# Side-chain changes in a minibinder against the bacterial toxin Y4kP

Target, toxin Y4kP: MQIRWLENAVVDLQKLRAYIQKENPKAANTIAKRIYEAIDLLSSHPGMGRAGRVPYSRELIISGSNYIISYRVKAERIEILRVLHASMPWPEEL

Starting binder, 89 residues: DPNIEFVKKIIRAARKILKQLREVLEEVRADPKNAEIQEDFRAVAEEFLAVKGFIIFFANVPLPDELIRQIDEVIAEFESLVGQWRALQ

The predicted pose of the binder on its target:
Amino acid sequence: MQIRWLENAVVDLQKLRAYIQKENPKAANTIAKRIYEAIDLLSSHPGMGRAGRVPYSRELIISGSNYIISYRVKAERIEILRVLHASMPWPEEL
Amino acid sequence: DPNIEFVKKIIRAARKILKQLREVLEEVRADPKNAEIQEDFRAVAEEFLAVKGFIIFFANVPLPDELIRQIDEVIAEFESLVGQWRALQ
Repeated sequence: MQIRWLENAVVDLQKLRAYIQKENPKAANTIAKRIYEAIDLLSSHPGMGRAGRVPYSRELIISGSNYIISYRVKAERIEILRVLHASMPWPEEL
Repeated sequence: DPNIEFVKKIIRAARKILKQLREVLEEVRADPKNAEIQEDFRAVAEEFLAVKGFIIFFANVPLPDELIRQIDEVIAEFESLVGQWRALQ
């Protein structure tokens, strides 16, 4: 399935980079690789996440990390809604 | 070096997205008032920005000069395509 990044998810990724550099700079490259590879897997396995906190969304917990991908499945694409760290304030809206 | 191999992987992804972006830009030129085609351009551009976000995570890695050149080229082409798209608006 095609992956589409929504604007809020792109902004989240930029903020997440700044956060990781301050909190865990040596792990930043590994975390980036895990996030990228997990999203790549969603194209082949759209159901691998769990039911999300927001209606009609799903959440993929990035293994070995505190990072969560909020996404939804459409007929022909997967939409990446948010990229969040569990320690950051959770947005009330997607 | 697994960091270098990953950067190569995301550069390949960036080039694939740029190919799609070039194709959609030609569709915009052919029918600039088509809202669906305009949204397609924005969606593909957002995909590139996500991939660029992953490249930036590796700013602290000493990369071969050839990979740095390739990163600069894909970013420059993206900015050129977006500039051309804006000129059609």

The site on the target includes a strand carrying Ile3, Arg4 and Trp5, and helical surface from Glu7 to Arg17 and from Pro25 to Glu37. The binder faces it with helices 1 and 2. Every structure and binding effect described here is a computational prediction, not a measurement. Each mutant is made from the best design so far and compared with it.

## 1. Phe54 to Gly

Binder Phe54, on helix 2, rests against target Trp5, Leu13, Ala32, Ile35 and Tyr36. Is changing it to Gly bad news for binding?

Result: Yes, predicted binding suffers greatly, and the starting design stays. No reliable bound arrangement emerges. Glycine has no side chain, so it probably leaves this hydrophobic patch unfilled.

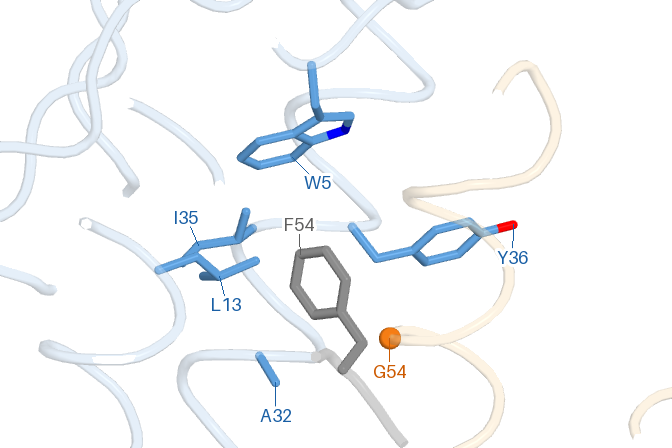
Phe54 to Gly, with the old side chain in gray, the new residue in orange, and target Trp5, Leu13, Ala32, Ile35 and Tyr36 in blue. Each close-up shows one of several predicted models, with close polar atoms joined by dashes; some don't hold up in repeat predictions, and the text doesn't count them.

## 2. Phe58 to Gly

One turn along helix 2, binder Phe58 contacts target Asn29, Ala32 and Lys33. Does Gly here help or harm binding?

Result: It harms predicted binding and is dropped. The binder cannot be placed with confidence. Losing the ring's packing is a likely cause, and glycine may also loosen the helix.

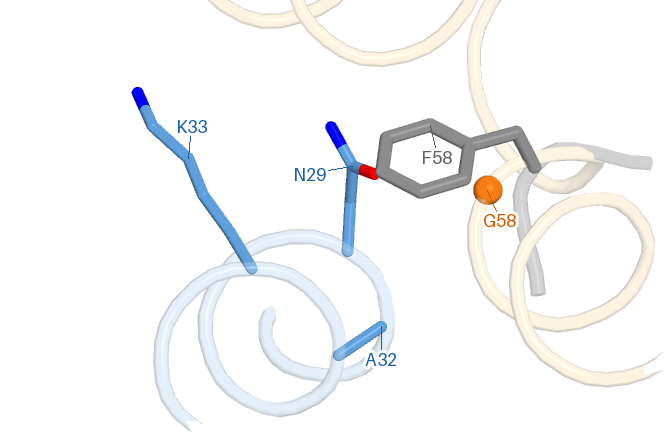
Phe58 to Gly, beside target Asn29, Ala32 and Lys33.

## 3. Ile10 to Leu

Binder Ile10, on helix 1, lies against target Tyr36. Is binding preserved with Leu in its place?

Result: Preserved and greatly improved, by prediction, so Leu10 is carried forward. It meets the same Tyr36, and the contacts alone do not explain the gain. Leucine branches farther from the backbone, which may suit both the helix and the fit against the ring.

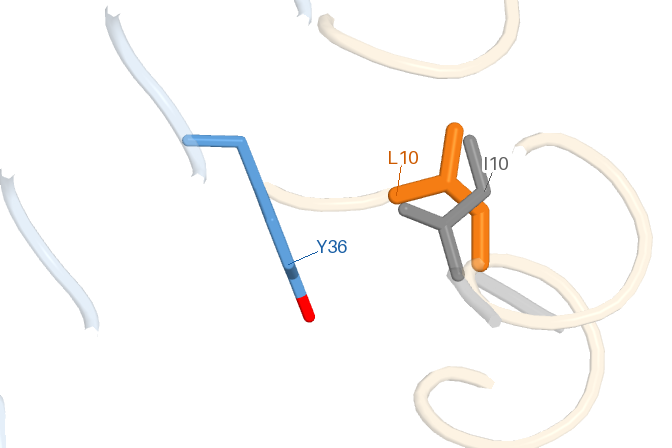
Ile10 to Leu, beside target Tyr36.

## 4. Lys9 to Met

Binder Lys9, on helix 1, only grazes target Tyr36. With Met here, is binding increased, decreased or unchanged?

Result: Predicted binding is decreased, and Lys9 stays. Methionine makes fuller contact with Tyr36, so the contacts offer no clear reason for the loss. Lysine's charge may be better suited to the rim of the interface.

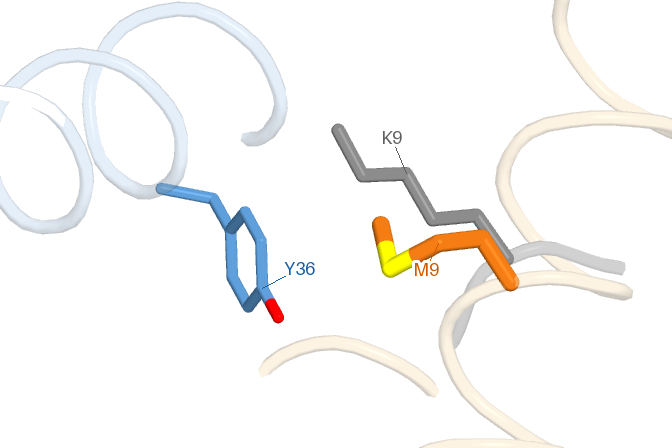
Lys9 to Met, near target Tyr36.

## 5. Leu10 to Phe

Binder Leu10 sits against target Tyr36. Does changing it to Phe spell trouble for binding?

Result: Yes, computed binding falls sharply, and Leu10 is retained. The model finds no dependable placement for the binder. Since Ile, Leu and Phe are all hydrophobic, shape probably decides among them, and the rigid ring may be too bulky.

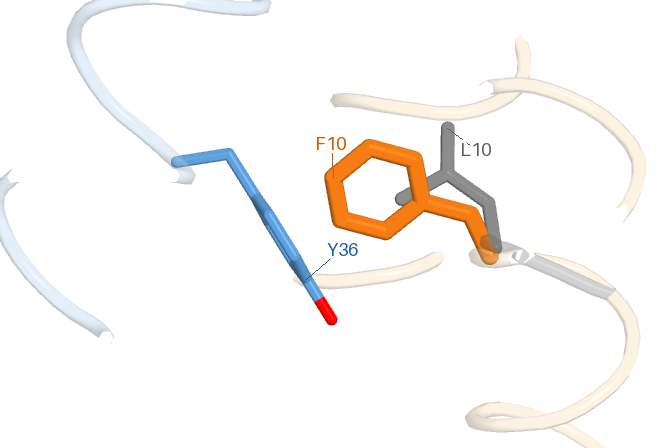
Leu10 to Phe, overlaid on the earlier design's pose, with target Tyr36.

## 6. Leu49 to Met

Binder Leu49, on helix 2, brushes target Val10. Is Met a help or a harm here?

Result: Neither, really. Predicted binding is about the same, and Leu49 stays. Methionine makes only glancing contact with target Val10 and Gln14, probably too little to matter. Binder Glu46 also ceases to sit near the like charge of target Glu7, with no net benefit.

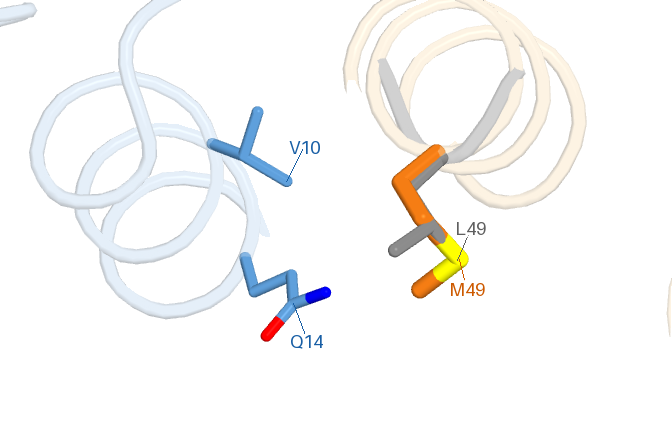
Leu49 to Met, near target Val10 and Gln14.

## 7. Phe57 to Ala

Binder Phe57, on helix 2, nestles among target Leu13, Arg17, Ile20 and Ala32. Does binding hold up with Ala?

Result: No, it is predicted to be much reduced, so Phe57 remains. No convincing complex is obtained. A methyl group presumably cannot fill the space that the ring spans between these helical residues.

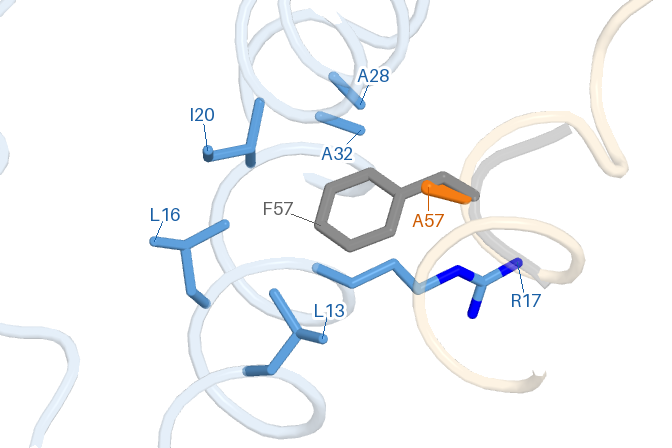
Phe57 to Ala, with target Leu13, Leu16, Arg17, Ile20, Ala28 and Ala32.

## 8. Glu46 to Tyr

Binder Glu46, on helix 2, touches target Glu7, which is also negatively charged. Does Tyr leave binding increased, decreased or unchanged?

Result: Greatly increased in the model, and Tyr46 joins the best design so far. It hydrogen-bonds to Glu7 and lies against both Glu7 and target Val10. Relief of repulsion may contribute, but mutant 6 separated the charges without a gain, which suggests that the new contacts matter.

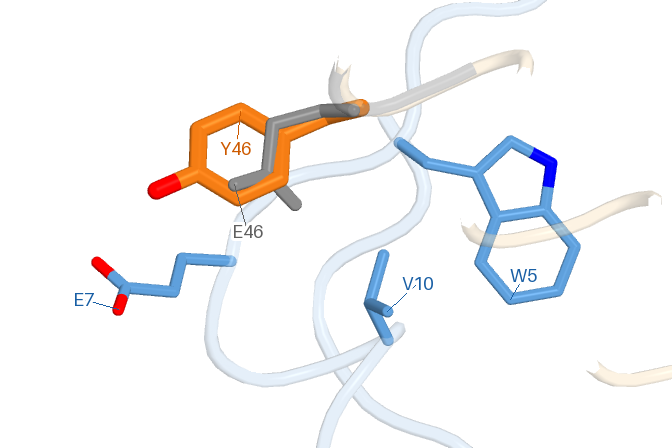
Glu46 to Tyr, with target Trp5, Glu7 and Val10.

## 9. Pro2 to Glu

Binder Pro2, at the start of helix 1, scarcely reaches target Lys33. Is Glu here bad news for binding?

Result: No, the predicted effect is neutral, and Pro2 stays. Glutamate forms a salt bridge with Lys33. Such a pair at a helix end is probably exposed, and competition from water may leave it worth little.

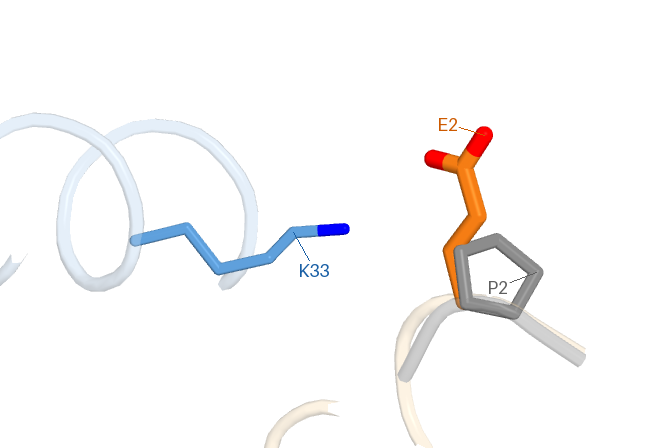
Pro2 to Glu, near target Lys33.

## 10. Phe54 to Val

Binder Phe54 spans target Trp5, Leu13, Ala32, Ile35 and Tyr36. Does Val, another hydrophobic residue, help or harm binding?

Result: It harms predicted binding severely, and Phe54 is kept. Valine reaches only Tyr36, and binder Phe58 loses its contact with target Ala32. Together with the Gly mutant, this suggests that the position needs the ring's reach as well as its hydrophobicity.

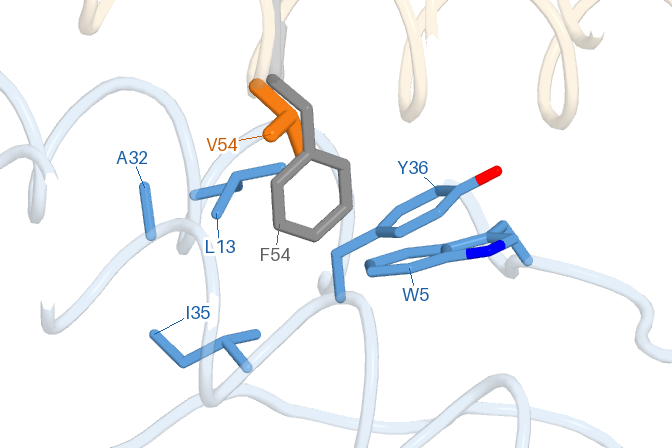
Phe54 to Val, with target Trp5, Leu13, Ala32, Ile35 and Tyr36.

## 11. Phe6 to Tyr

Binder Phe6, on helix 1, leans on target Lys33 and Tyr36. Is binding preserved in the Tyr mutant?

Result: No, modelled binding drops steeply, and Phe6 stays. Tyrosine keeps those partners and also touches and hydrogen-bonds to target Glu37. Elsewhere, binder Asn60 gains a hydrogen bond to target Asn29, while binder Ile56 loses its backbone hydrogen bond to target Arg17. These contacts do not readily explain so large a loss. Perhaps removing water from the hydroxyl costs more than its new bond repays.

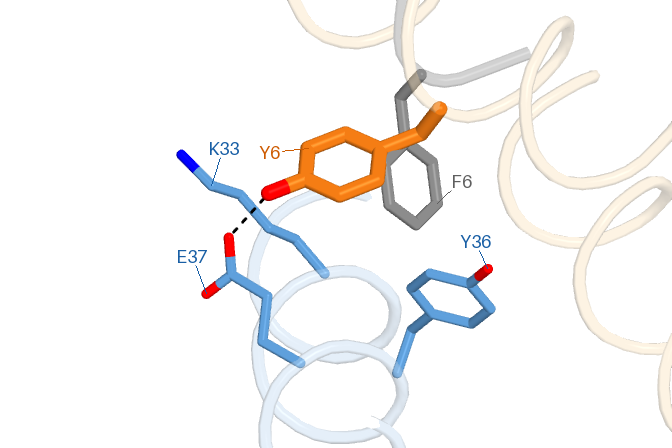
Phe6 to Tyr, with target Lys33, Tyr36 and Glu37.

## 12. Gly53 to Thr

Binder Gly53, on helix 2, makes marginal contact with target Leu13. Should binding with Thr be classed as increased, decreased or unchanged?

Result: Increased, by prediction, and Thr53 is carried forward. It fits against target Leu13 and Gln14, probably filling space that glycine leaves empty. Binder Phe6 gains contact with target Glu37, binder Phe57 trades target Ile20 for Leu16, and binder Ile56 loses its backbone hydrogen bond to target Arg17. That bond therefore seems dispensable.

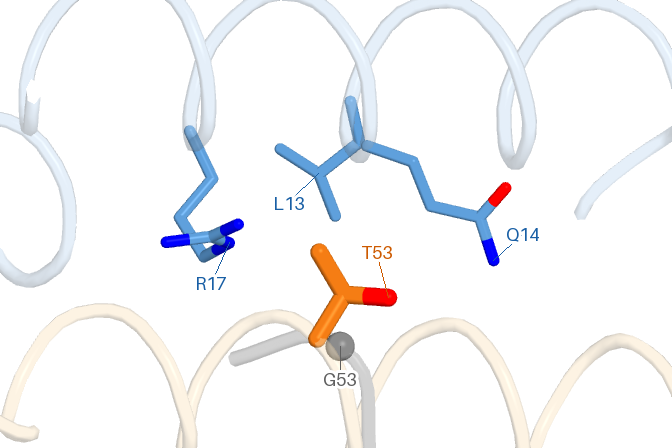
Gly53 to Thr, with target Leu13, Gln14 and Arg17.

## 13. Asn3 to Ala

Binder Asn3, on helix 1, touches target Asn29 and hydrogen-bonds to target Lys33. Is Ala a setback for binding?

Result: No, computed binding is about level, and Asn3 remains. Alanine has no consistent contact with the target, and binder Phe6 slips away from target Glu37. As with mutant 9, a polar link to Lys33 from this end of the helix appears to count for little.

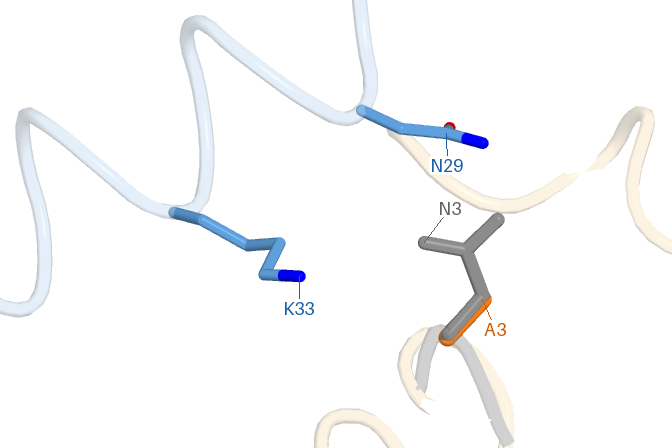
Asn3 to Ala, near target Asn29 and Lys33.

## 14. Asp40 to Met

Binder Asp40, on helix 2, forms a salt bridge with target Arg4. Does Met help or harm binding?

Result: Neither, according to the prediction, so Asp40 stays. Methionine merely skims Arg4. The lost salt bridge probably lies at the edge of the site, where water weakens the attraction between charges.

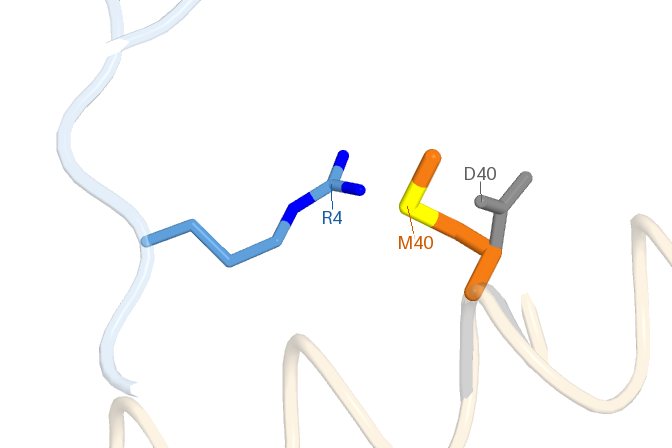
Asp40 to Met, near target Arg4.

## 15. Phe6 to Tyr, with Thr53 present

In the best design so far, binder Phe6 contacts target Glu37 as well as Lys33 and Tyr36. Is binding preserved with Tyr in this setting?

Result: No, predicted binding is again much reduced, and Phe6 is kept. Tyrosine hydrogen-bonds to Glu37 and still rests on Lys33 and Tyr36. Binder Lys9 gains contact with Tyr36, but binder Asn3, Ala43 and Phe54 lose their links to target Lys33, Arg4 and Ala32, respectively. The side effects differ from those in mutant 11, which suggests that the hydroxyl itself is hard to accommodate.

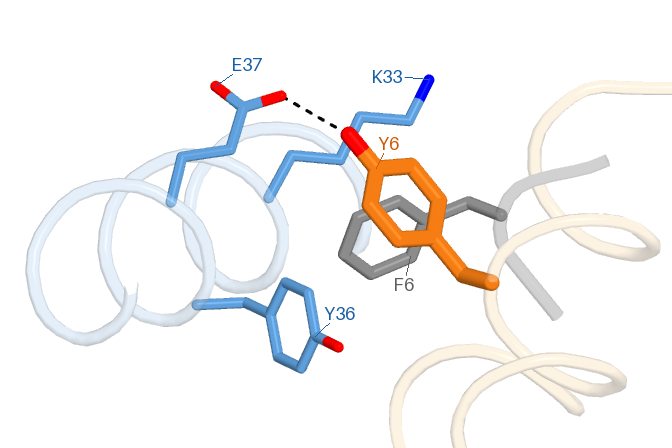
Phe6 to Tyr, beside target Lys33, Tyr36 and Glu37.

## 16. Glu47 to Asn

Binder Glu47, on helix 2, lightly touches target Ile3. With Asn, does binding rise, fall or stay level?

Result: It is predicted to rise, and Asn47 is adopted. Asparagine hydrogen-bonds to the backbone of target Ile3 and Trp5. Its amide can both donate and accept hydrogen bonds, which probably suits the strand better than glutamate's carboxylate, an acceptor only.

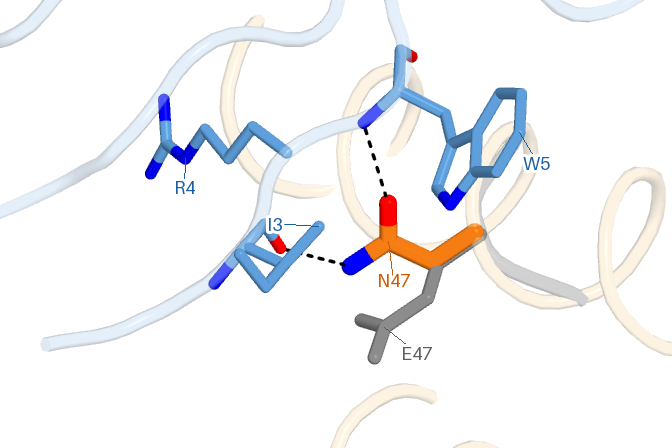
Glu47 to Asn, with target Ile3, Arg4 and Trp5.

## 17. Ala50 to Ile

Binder Ala50, on helix 2, sits against target Trp5. Is Ile here bad news for binding?

Result: Yes, predicted binding suffers badly, and Ala50 stays. Isoleucine reaches target Val10 and Leu13 as well as Trp5, and binder Lys9 gains contact with target Tyr36. However, binder Tyr46 loses its hydrogen bond to target Glu7, and binder Phe54 and Phe57 lose contact with target Trp5 and Leu16, respectively. The larger side chain probably wedges its neighbors out of place.

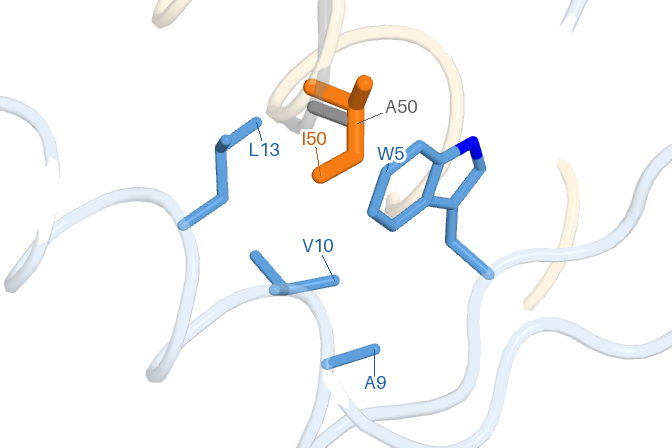
Ala50 to Ile, with target Trp5, Ala9, Val10 and Leu13.

## The resulting design

The best design overall is mutant 16, which is predicted to bind far better than the start. It combines Ile10 to Leu, Glu46 to Tyr, Glu47 to Asn and Gly53 to Thr.

Final binder: DPNIEFVKKLIRAARKILKQLREVLEEVRADPKNAEIQEDFRAVAYNFLAVKTFIIFFANVPLPDELIRQIDEVIAEFESLVGQWRALQ

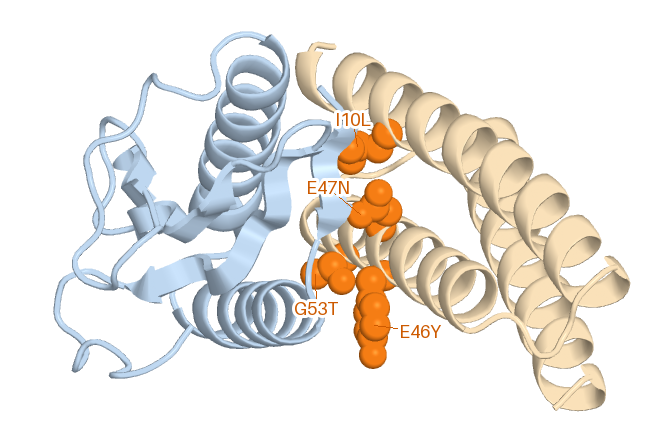
The whole final complex, with the target in pale blue, the binder in pale orange, and side chains that differ from the start as orange spheres.

## What this target wants from a binder

The predictions favor an aromatic core on binder helix 2. Phe54 and Phe57 cover the hydrophobic surface around target Leu13 and Ala32, with support from binder Phe58. On the same helix, they favor Tyr46 beside target Glu7, the amide of Asn47 against the target's strand backbone, a small Ala50, and Thr53 against target Leu13 and Gln14. On helix 1, they favor Phe6 and Leu10 against target Tyr36.

The changes predicted to weaken binding are shrinking the core phenylalanines, putting Phe at position 10 or Ile at position 50, adding a hydroxyl to Phe6, and replacing Lys9 with Met. Peripheral polar links to target Arg4 and Lys33 make little computed difference. An added contact seems to pay only when the side chain suits its surroundings and leaves the core well seated.